# A minibinder for a DUF6415 family protein from Streptomyces

The target was a DUF6415 family natural product biosynthesis protein from Streptomyces, possibly a single domain of it.

Target sequence: MSARETDTTAQPDSLTELIEEGLAAAGILPTHHRVDQLDKQLRVEMDRLLPVVQAQADRLNKGTPDWYLQQRVIDSARRTLQDGPGDGLRSAAMQVRELALQCAALARYADLPGDSQ

The binder was a 64-residue minibinder, and it began as this.

Starting binder sequence: DDDDEEILRRIKRLIRMIIILLQLIIANGDPSPKAINQIVILLAEIFDLIPEYFRRRRERRKRQ

Backbone model:
């Protein structure tokens, strides 16, 4: 078959695409509307991922390095979700960048099959 | 006052992002050049904000 996207990449992984766009937001500022969209979409994905990653953390031996690192990722993501987008486009874009990074970390841990890296 | 606290919030967010990137590197076991470059960029952003923070703090002291 032929390359459809920019090349042979087929259906984009919407989470991966969302994370990459969020990470780029502070470089070239998107419109206010797009920043708001990214913020909402990232928060939805984080809300979906947090219970999964928390359930995995609950199965780890408490006090081990793996447990500590995963619980820290969870706690950081929850703290970020408590923050609003802030005042103005630049502050909101910076928040989106942080949400994207938190979401990437959650997605990575959710992908772990019970093996630590 | 809000300006001072805004800069501190931005610095704190940048530090958190660096920590998350380090945790991702640990989880992946492979420090990609892209992740390292993002850490360097975040450090540069913090470095740029520190002088601005102290400049605004000096101006606030003058208003005292």
């Amino acid at each position: 078959m032929s390359a459809r996207e920019t090349d042979t990449t087929a259906q984009p992984d919407s989470l991966t695409e969302l994370i990459e766009e969020g990470l780029a937001a502070a470089g070239i500022l998107p419109t206010h509307h797009r920043v708001d969209q990214l913020d909402k979409q990232l928060r939805v994905e984080m809300d979906r991922l947090l219970p999964v990653v928390q359930a995995q953390a609950d199965r780890l031996n408490k006090g081990t390095p793996d447990w500590y690192l995963q619980q820290r990722v969870i706690d950081s993501a929850r703290r970020t979700l408590q923050d609003g987008p802030g005042d103005g486009l630049r502050s909101a874009a910076m928040q989106v960048r942080e949400l994207a990074l938190q979401c990437a970390a959650l997605a990575r841990y959710a992908d772990l099959p019970g093996d630590s890296q | 006052d809000d300006d001072d606290e805004e800069i501190l919030r931005r610095i704190k967010r940048l530090i958190r992002m660096i920590i998350i990137l380090l945790q991702l590197i640990i989880a992946n076991g492979d420090p990609s050049p892209k992740a390292i470059n993002q850490i360097v960029i975040l450090l540069a952003e913090i470095f740029d904000l520190i002088p601005e923070y102290f400049r605004r703090r000096r101006e606030r002291r003058k208003r005292q």

Everything reported here, structures and outcomes alike, was computed from predicted complexes and judged at the interface; nothing was measured.

## Variant 1: Glu45→Lys

The first mutation was Glu45→Lys, in the binder's second helix. The modelled interface deteriorated, and the starting design remained the incumbent. Glu45 had formed a salt bridge with the target's Arg97. With Lys45, the model could no longer place the binder with confidence. The likely reason is charge: lysine and arginine are both positive, so an attraction became a repulsion.

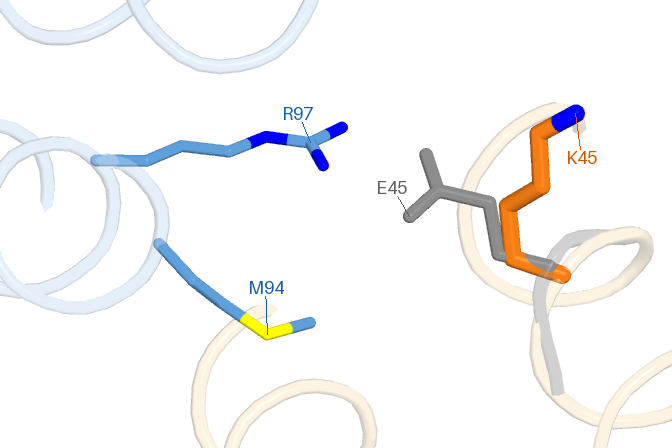
Close-up of Glu45→Lys laid onto the earlier pose, old side chain gray, new one orange, and target residues Met94 and Arg97 blue. Each close-up shows one of several predicted models, with close polar atoms joined by dashes; the text counts only contacts that most of the models share.

## Variant 2: Arg13→Lys with Asn28→Leu

Two mutations came together here, Arg13→Lys and Asn28→Leu, both in the binder's first helix. The modelled interface held about level, so the incumbent stayed. Lys13 kept the hydrogen bond to target Gln95 and the salt bridge to target Glu98, and it now touched Met94. Leu28 gave up asparagine's hydrogen bond to target Arg108 and lay against Arg108 and Leu112 instead. Nearby, binder Gln23 lost Val73 and Leu24 lost Ala104. A gain at one site may have offset a cost at the other, but the pair could not show that.

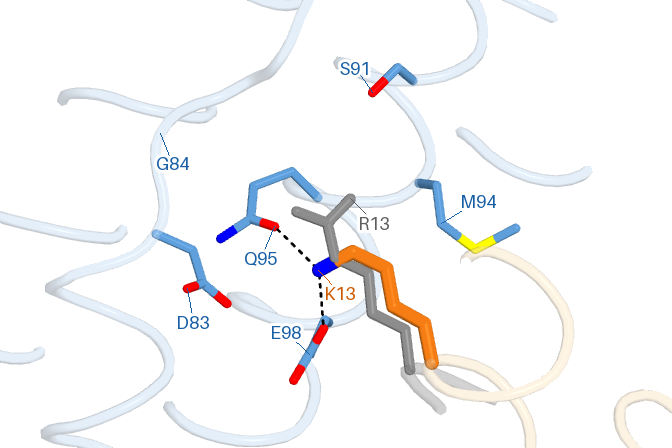
Close-up of Arg13→Lys, with target residues Asp83, Gly84, Ser91, Met94, Gln95 and Glu98.

## Variant 3: Leu24→Ile with Ile41→Ser

Next came Leu24→Ile in the first helix and Ile41→Ser in the second. The modelled interface improved, and this pair was carried forward as the new incumbent. Ile24 still packed on the target's Ala104 and Ala105, though it let go of Arg108. Residue 41 sat at the margin, only grazing target Arg97 both before and after. Those contacts do not explain the gain, and the two mutations have to share it.

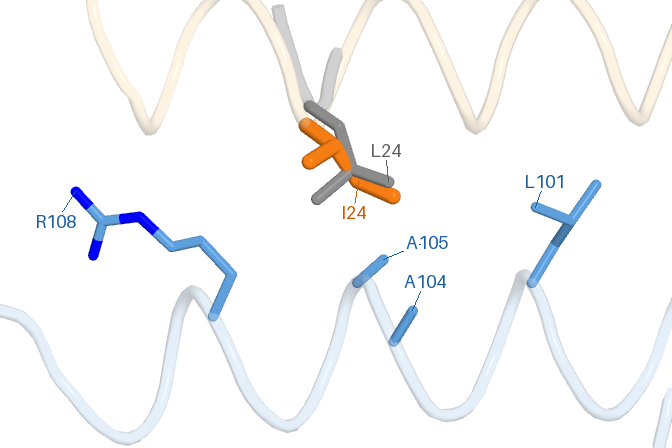
Close-up of Leu24→Ile, with target residues Leu101, Ala104, Ala105 and Arg108.

## Variant 4: Ile20→Leu with Leu21→Phe

Ile20→Leu and Leu21→Phe changed two neighbors in the middle of the first helix. Against the incumbent, the modelled interface deteriorated, and neither mutation was kept. Ile20 had packed on target Leu101 and Gln102; Leu20 turned up against Arg72 and Val73. Phe21 held Leu101 and added Ala105. The whole pose shifted, bringing some new contacts, including a salt bridge from binder Arg13 to target Asp83, while Arg13 and Leu14 both lost Met94. The larger phenylalanine may have forced the move, but the pair leaves that unsettled.

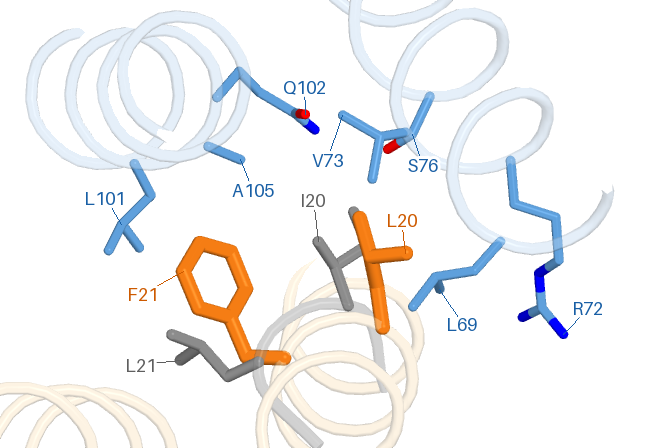
Close-up of Ile20→Leu and Leu21→Phe, the old binder laid onto the new pose, with target residues Leu69, Arg72, Val73, Ser76, Leu101, Gln102 and Ala105.

## Variant 5: Ala27→Pro

Ala27→Pro fell near the end of the first helix. The modelled interface deteriorated, and the incumbent stood. Ala27 had done two jobs: its backbone hydrogen-bonded to the target's Arg108, and its small side chain packed on Tyr109. Pro27 kept the second and lost the first. Proline restricts the backbone and often sits badly in a helix, which probably accounts for the missing bond.

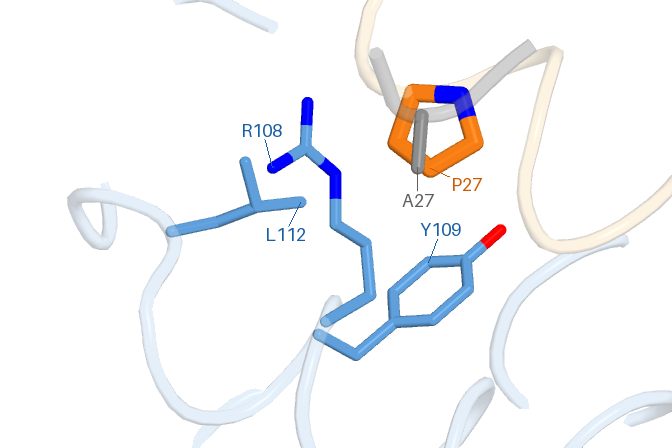
Close-up of Ala27→Pro, with target residues Arg108, Tyr109 and Leu112.

## Variant 6: Leu42→Lys

A single mutation, Leu42→Lys, altered the second helix. The modelled interface deteriorated badly, and the mutation was dropped. Leu42 had made only marginal contact with target Arg97, yet Lys42 left the model without a trustworthy placement. Such a slight contact cannot explain so large a loss. Perhaps the position needed a greasy side chain for reasons that the target contacts do not reveal.

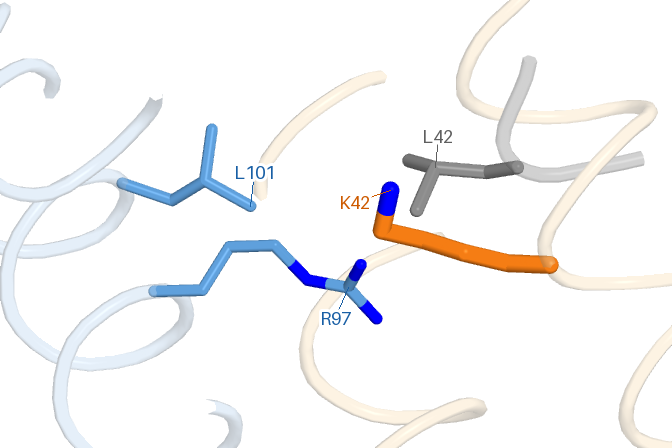
Close-up of Leu42→Lys, with target residues Arg97 and Leu101.

## Variant 7: Ala27→Ile with Ser41→Tyr

This variant put bulk in two places, Ala27→Ile in the first helix and Ser41→Tyr in the second. A large deterioration of the modelled interface followed, and the incumbent was unchanged. Ala27 had its backbone bond to target Arg108 and its packing on Tyr109 to lose; Ser41 had only its faint touch on Arg97. Neither replacement was placed confidently. Both side chains were much larger than the ones they replaced, so crowding is a fair guess, but which one did the harm remains open.

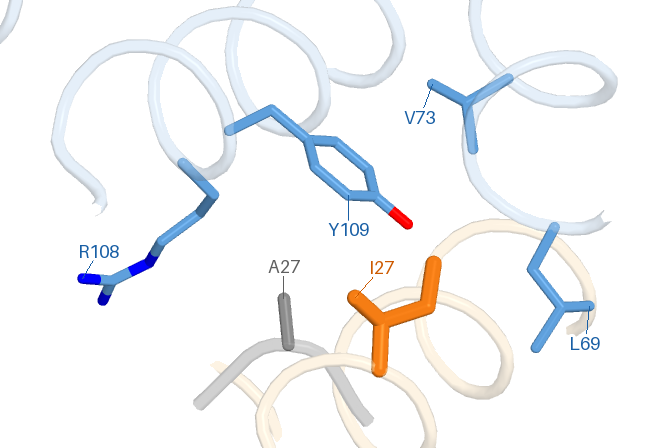
Close-up of Ala27→Ile, with target residues Leu69, Val73, Arg108 and Tyr109.

## Variant 8: Lys34→Arg with Glu45→Val

Lys34→Arg and Glu45→Val both lay in the second helix. The modelled interface again deteriorated severely, and neither was retained. Lys34 had paired with the target's Glu20, and Glu45 with the target's Arg97. Arginine preserves the positive charge at 34, whereas valine cannot form a salt bridge at 45. That makes the loss at 45 the more natural suspect, although the two were never separated and no reliable pose remained to inspect.

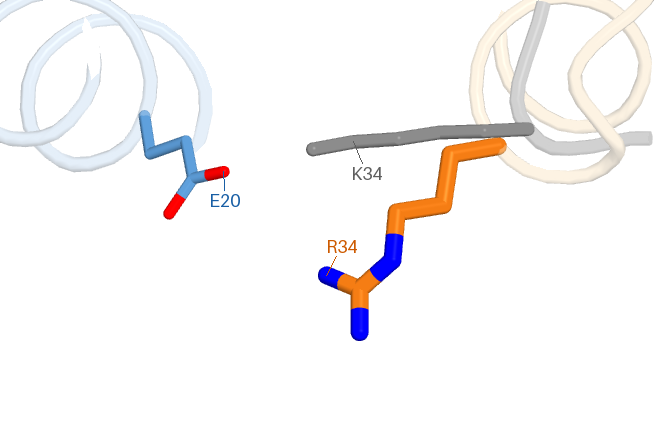
Close-up of Lys34→Arg laid onto the earlier pose, with target residue Glu20.

## Variant 9: Arg13→Lys with Arg16→Glu

Arg13→Lys returned, this time alongside Arg16→Glu one helical turn later. The modelled interface deteriorated, so the incumbent held its place. Lys13 formed salt bridges with the target's Asp83 and Glu98. Arg16 had also paired with Glu98; Glu16 turned to target Arg72 and Ser76 instead. Binder Gln23 gained a side-chain hydrogen bond to the backbone of Leu69, while Leu14 lost Met94. Placing a negative charge near acidic Asp83 and Glu98 may have been costly, even with new partners found.

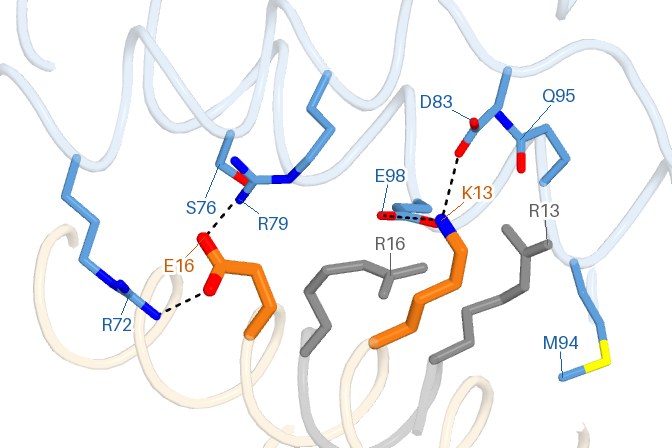
Close-up of Arg13→Lys and Arg16→Glu, with target residues Arg72, Ser76, Arg79, Asp83, Met94, Gln95 and Glu98.

## Variant 10: Leu14→Met

Leu14→Met exchanged one greasy side chain for another in the first helix. The modelled interface deteriorated, and leucine stayed. Leu14 had packed on the target's Met94; Met14 found no lasting contact with the target at all. Since both residues are hydrophobic, polarity is not the issue. The longer, more flexible methionine perhaps settled less well in that spot.

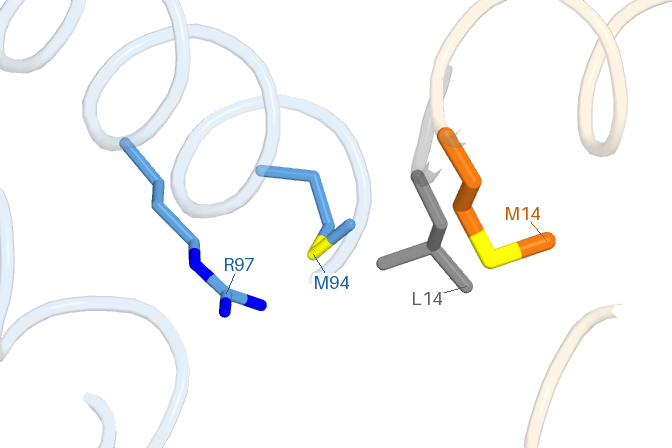
Close-up of Leu14→Met, with target residues Met94 and Arg97.

## Variant 11: Asn28→Tyr

Asn28→Tyr revisited the end of the first helix, now by itself. The modelled interface deteriorated, and the incumbent kept its asparagine. Asn28 had hydrogen-bonded to target Arg108, while Tyr28 merely packed against that residue. Elsewhere, the side chain of binder Arg13 gained a hydrogen bond to the backbone of Ser91. One reading is that added bulk did not make up for the lost polar link to Arg108.

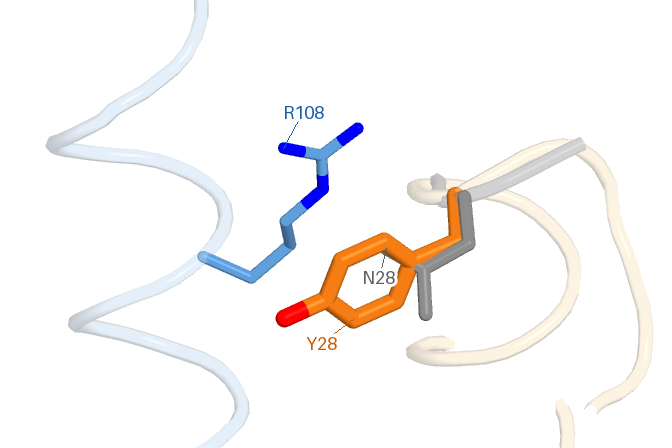
Close-up of Asn28→Tyr, with target residue Arg108.

## Variant 12: Met17→Ile

Met17→Ile touched the center of the first helix. The modelled interface deteriorated by a wide margin, and the mutation went no further. Met17 had reached three target residues, Arg97, Glu98 and Leu101. With Ile17, no dependable pose survived. Isoleucine is just as greasy but shorter, so lost reach is a plausible cause.

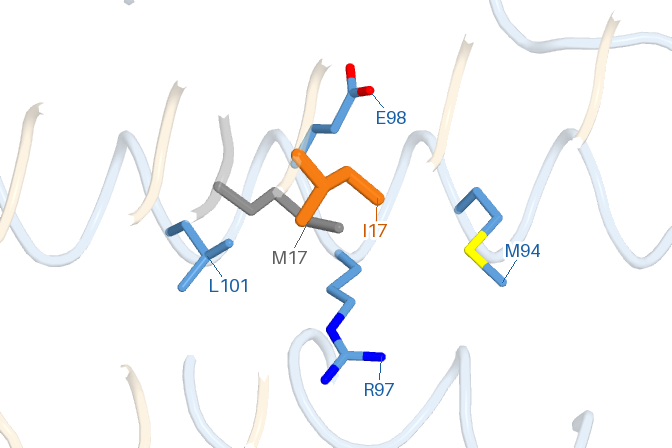
Close-up of Met17→Ile, with target residues Met94, Arg97, Glu98 and Leu101.

## Variant 13: Gln38→Lys

In the second helix, Gln38→Lys replaced a neutral polar side chain with a charged one. The modelled interface deteriorated, leaving the incumbent in place. Gln38 had only brushed the target's Leu23 and Leu101, and Lys38 gave no confident placement. A positive charge beside two leucines is a poor match, though so light a contact explains the result only in part.

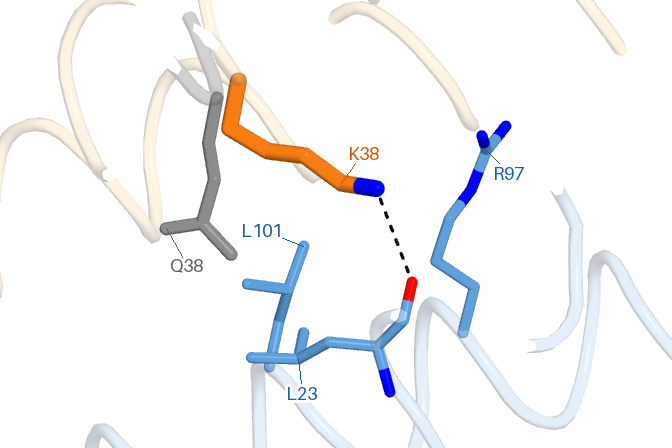
Close-up of Gln38→Lys, with target residues Leu23, Arg97 and Leu101.

## Variant 14: Ile20→Ser with Leu42→Gln

Ile20→Ser and Leu42→Gln made both helices more polar. The modelled interface deteriorated heavily, and the incumbent survived. Ile20 had packed on target Leu101 and Gln102, and Leu42 had skimmed Arg97; afterward, neither site could be modelled reliably. Losing greasy surface is the simplest explanation, with the blame undivided between the two.

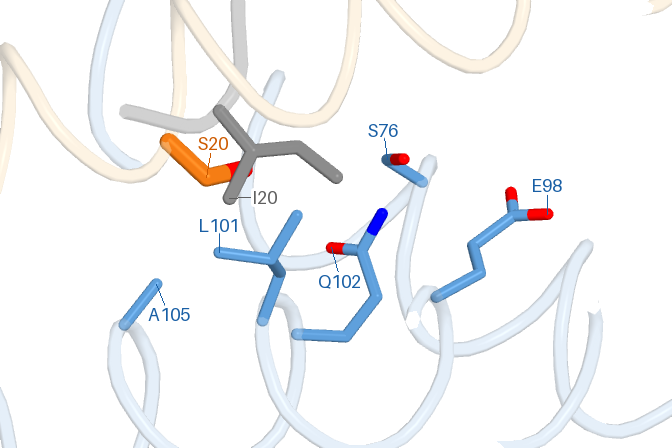
Close-up of Ile20→Ser, with target residues Ser76, Glu98, Leu101, Gln102 and Ala105.

## Variant 15: Arg13→Lys

Here Arg13→Lys stood alone. The modelled interface improved, and Lys13 joined the incumbent. It kept its salt bridge to target Glu98, its hydrogen bond to Gln95 and its packing on Met94, and it added a salt bridge to Asp83. Binder Met17 also gained Met94, although binder Arg16 now sat close to the like-charged Arg79. The benefit plausibly came from a positive charge shared between two acidic target residues.

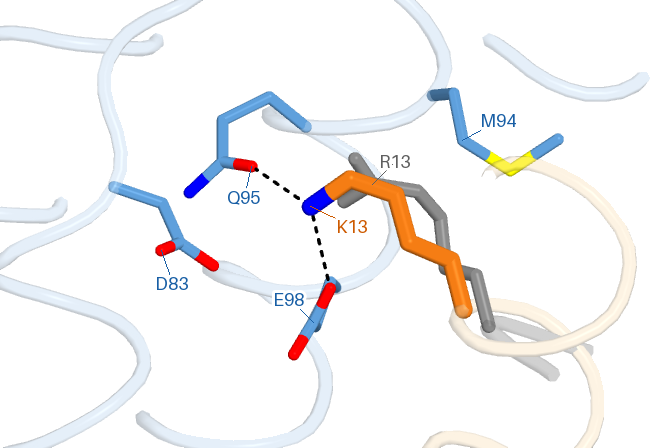
Close-up of Arg13→Lys, with target residues Asp83, Met94, Gln95 and Glu98.

## Variant 16: Leu14→Ile with Met17→Gly

Leu14→Ile and Met17→Gly were tested together in the first helix. The modelled interface deteriorated drastically, and both were discarded. Ile14 still packed on the target's Met94. Gly17, however, kept only a glancing touch on Leu101, where Met17 had covered Met94, Arg97, Glu98 and Leu101. Binder Lys13 lost Met94, and Gln23 lost its backbone hydrogen bond to Tyr109. Glycine has no side chain to pack, so position 17 looks the likelier source, without proof.

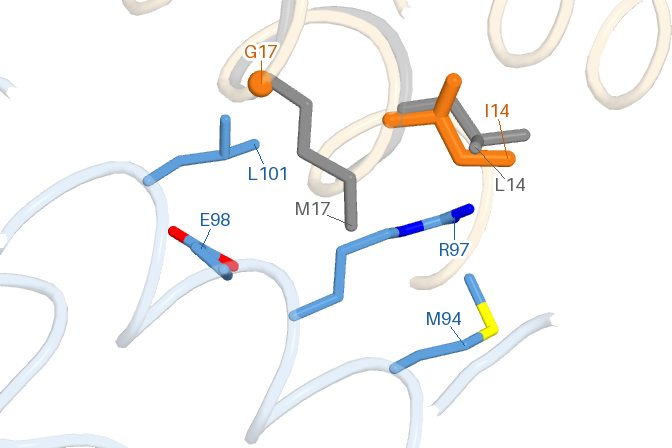
Close-up of Leu14→Ile and Met17→Gly, with target residues Met94, Arg97, Glu98 and Leu101.

## Variant 17: Arg10→Gln with Ile19→Glu

Arg10→Gln and Ile19→Glu also shared the first helix. The modelled interface improved, and the pair was carried forward. Arg10 had packed on target Met94 while crowding the like-charged Arg90; Gln10 kept the packing without the charge. Ile19 had held no steady target contact, whereas Glu19 formed a salt bridge with Arg72. Both changes made sense electrostatically, but their shares of the gain are unknown.

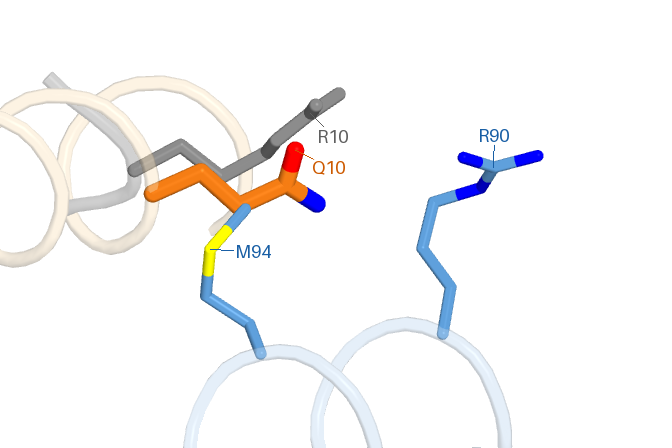
Close-up of Arg10→Gln, with target residues Arg90 and Met94.

## The final design

The last incumbent was the best design overall. It combined Arg10→Gln, Arg13→Lys, Ile19→Glu, Leu24→Ile and Ile41→Ser, and its modelled interface was far better than the starting one.

Final binder sequence: DDDDEEILRQIKKLIRMIEILLQIIIANGDPSPKAINQIVSLLAEIFDLIPEYFRRRRERRKRQ

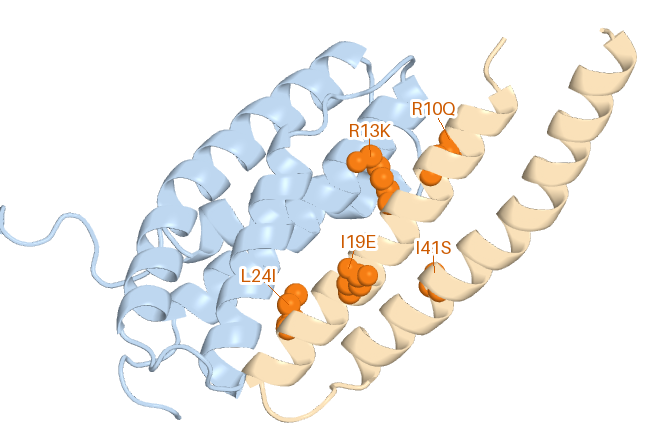
The whole final complex, target pale blue and binder pale orange, with the side chains that differ from the start as orange spheres.

## What this target wants from a binder

The predictions favored a first helix that carried most of the interface, with a greasy stripe flanked by well-placed charges. Met17 was central: it covered Met94, Arg97, Glu98 and Leu101, and shortening it to isoleucine was predicted to be very costly. Leu14 suited Met94 better than methionine did. Ile20 and Leu21 served Leu101, and the paired changes there did not help. At 24, isoleucine was acceptable against Ala104 and Ala105, though its own effect was never isolated.

Charge had to match the neighborhood. Lysine at 13 answered Asp83 and Glu98, the clearest single improvement. Arg16 faced the same acidic pair, and glutamate there coincided with a loss. On the target's basic side, Glu45 answered Arg97, and the lysine swap counted against positive charge there. Glu19 toward Arg72 and an uncharged Gln10 near Arg90 looked favorable, but only as a pair.

At the helix end, the predictions favored a small Ala27, whose backbone could reach Arg108, and Asn28, whose hydrogen bond to Arg108 tyrosine did not replace. In the second helix, Leu42 seemed best left greasy and Gln38 uncharged, even though their contacts with the target were too slight to say why.

The things to avoid, then, were positive charge facing Arg97, proline at 27, and a shortened or missing side chain at 17.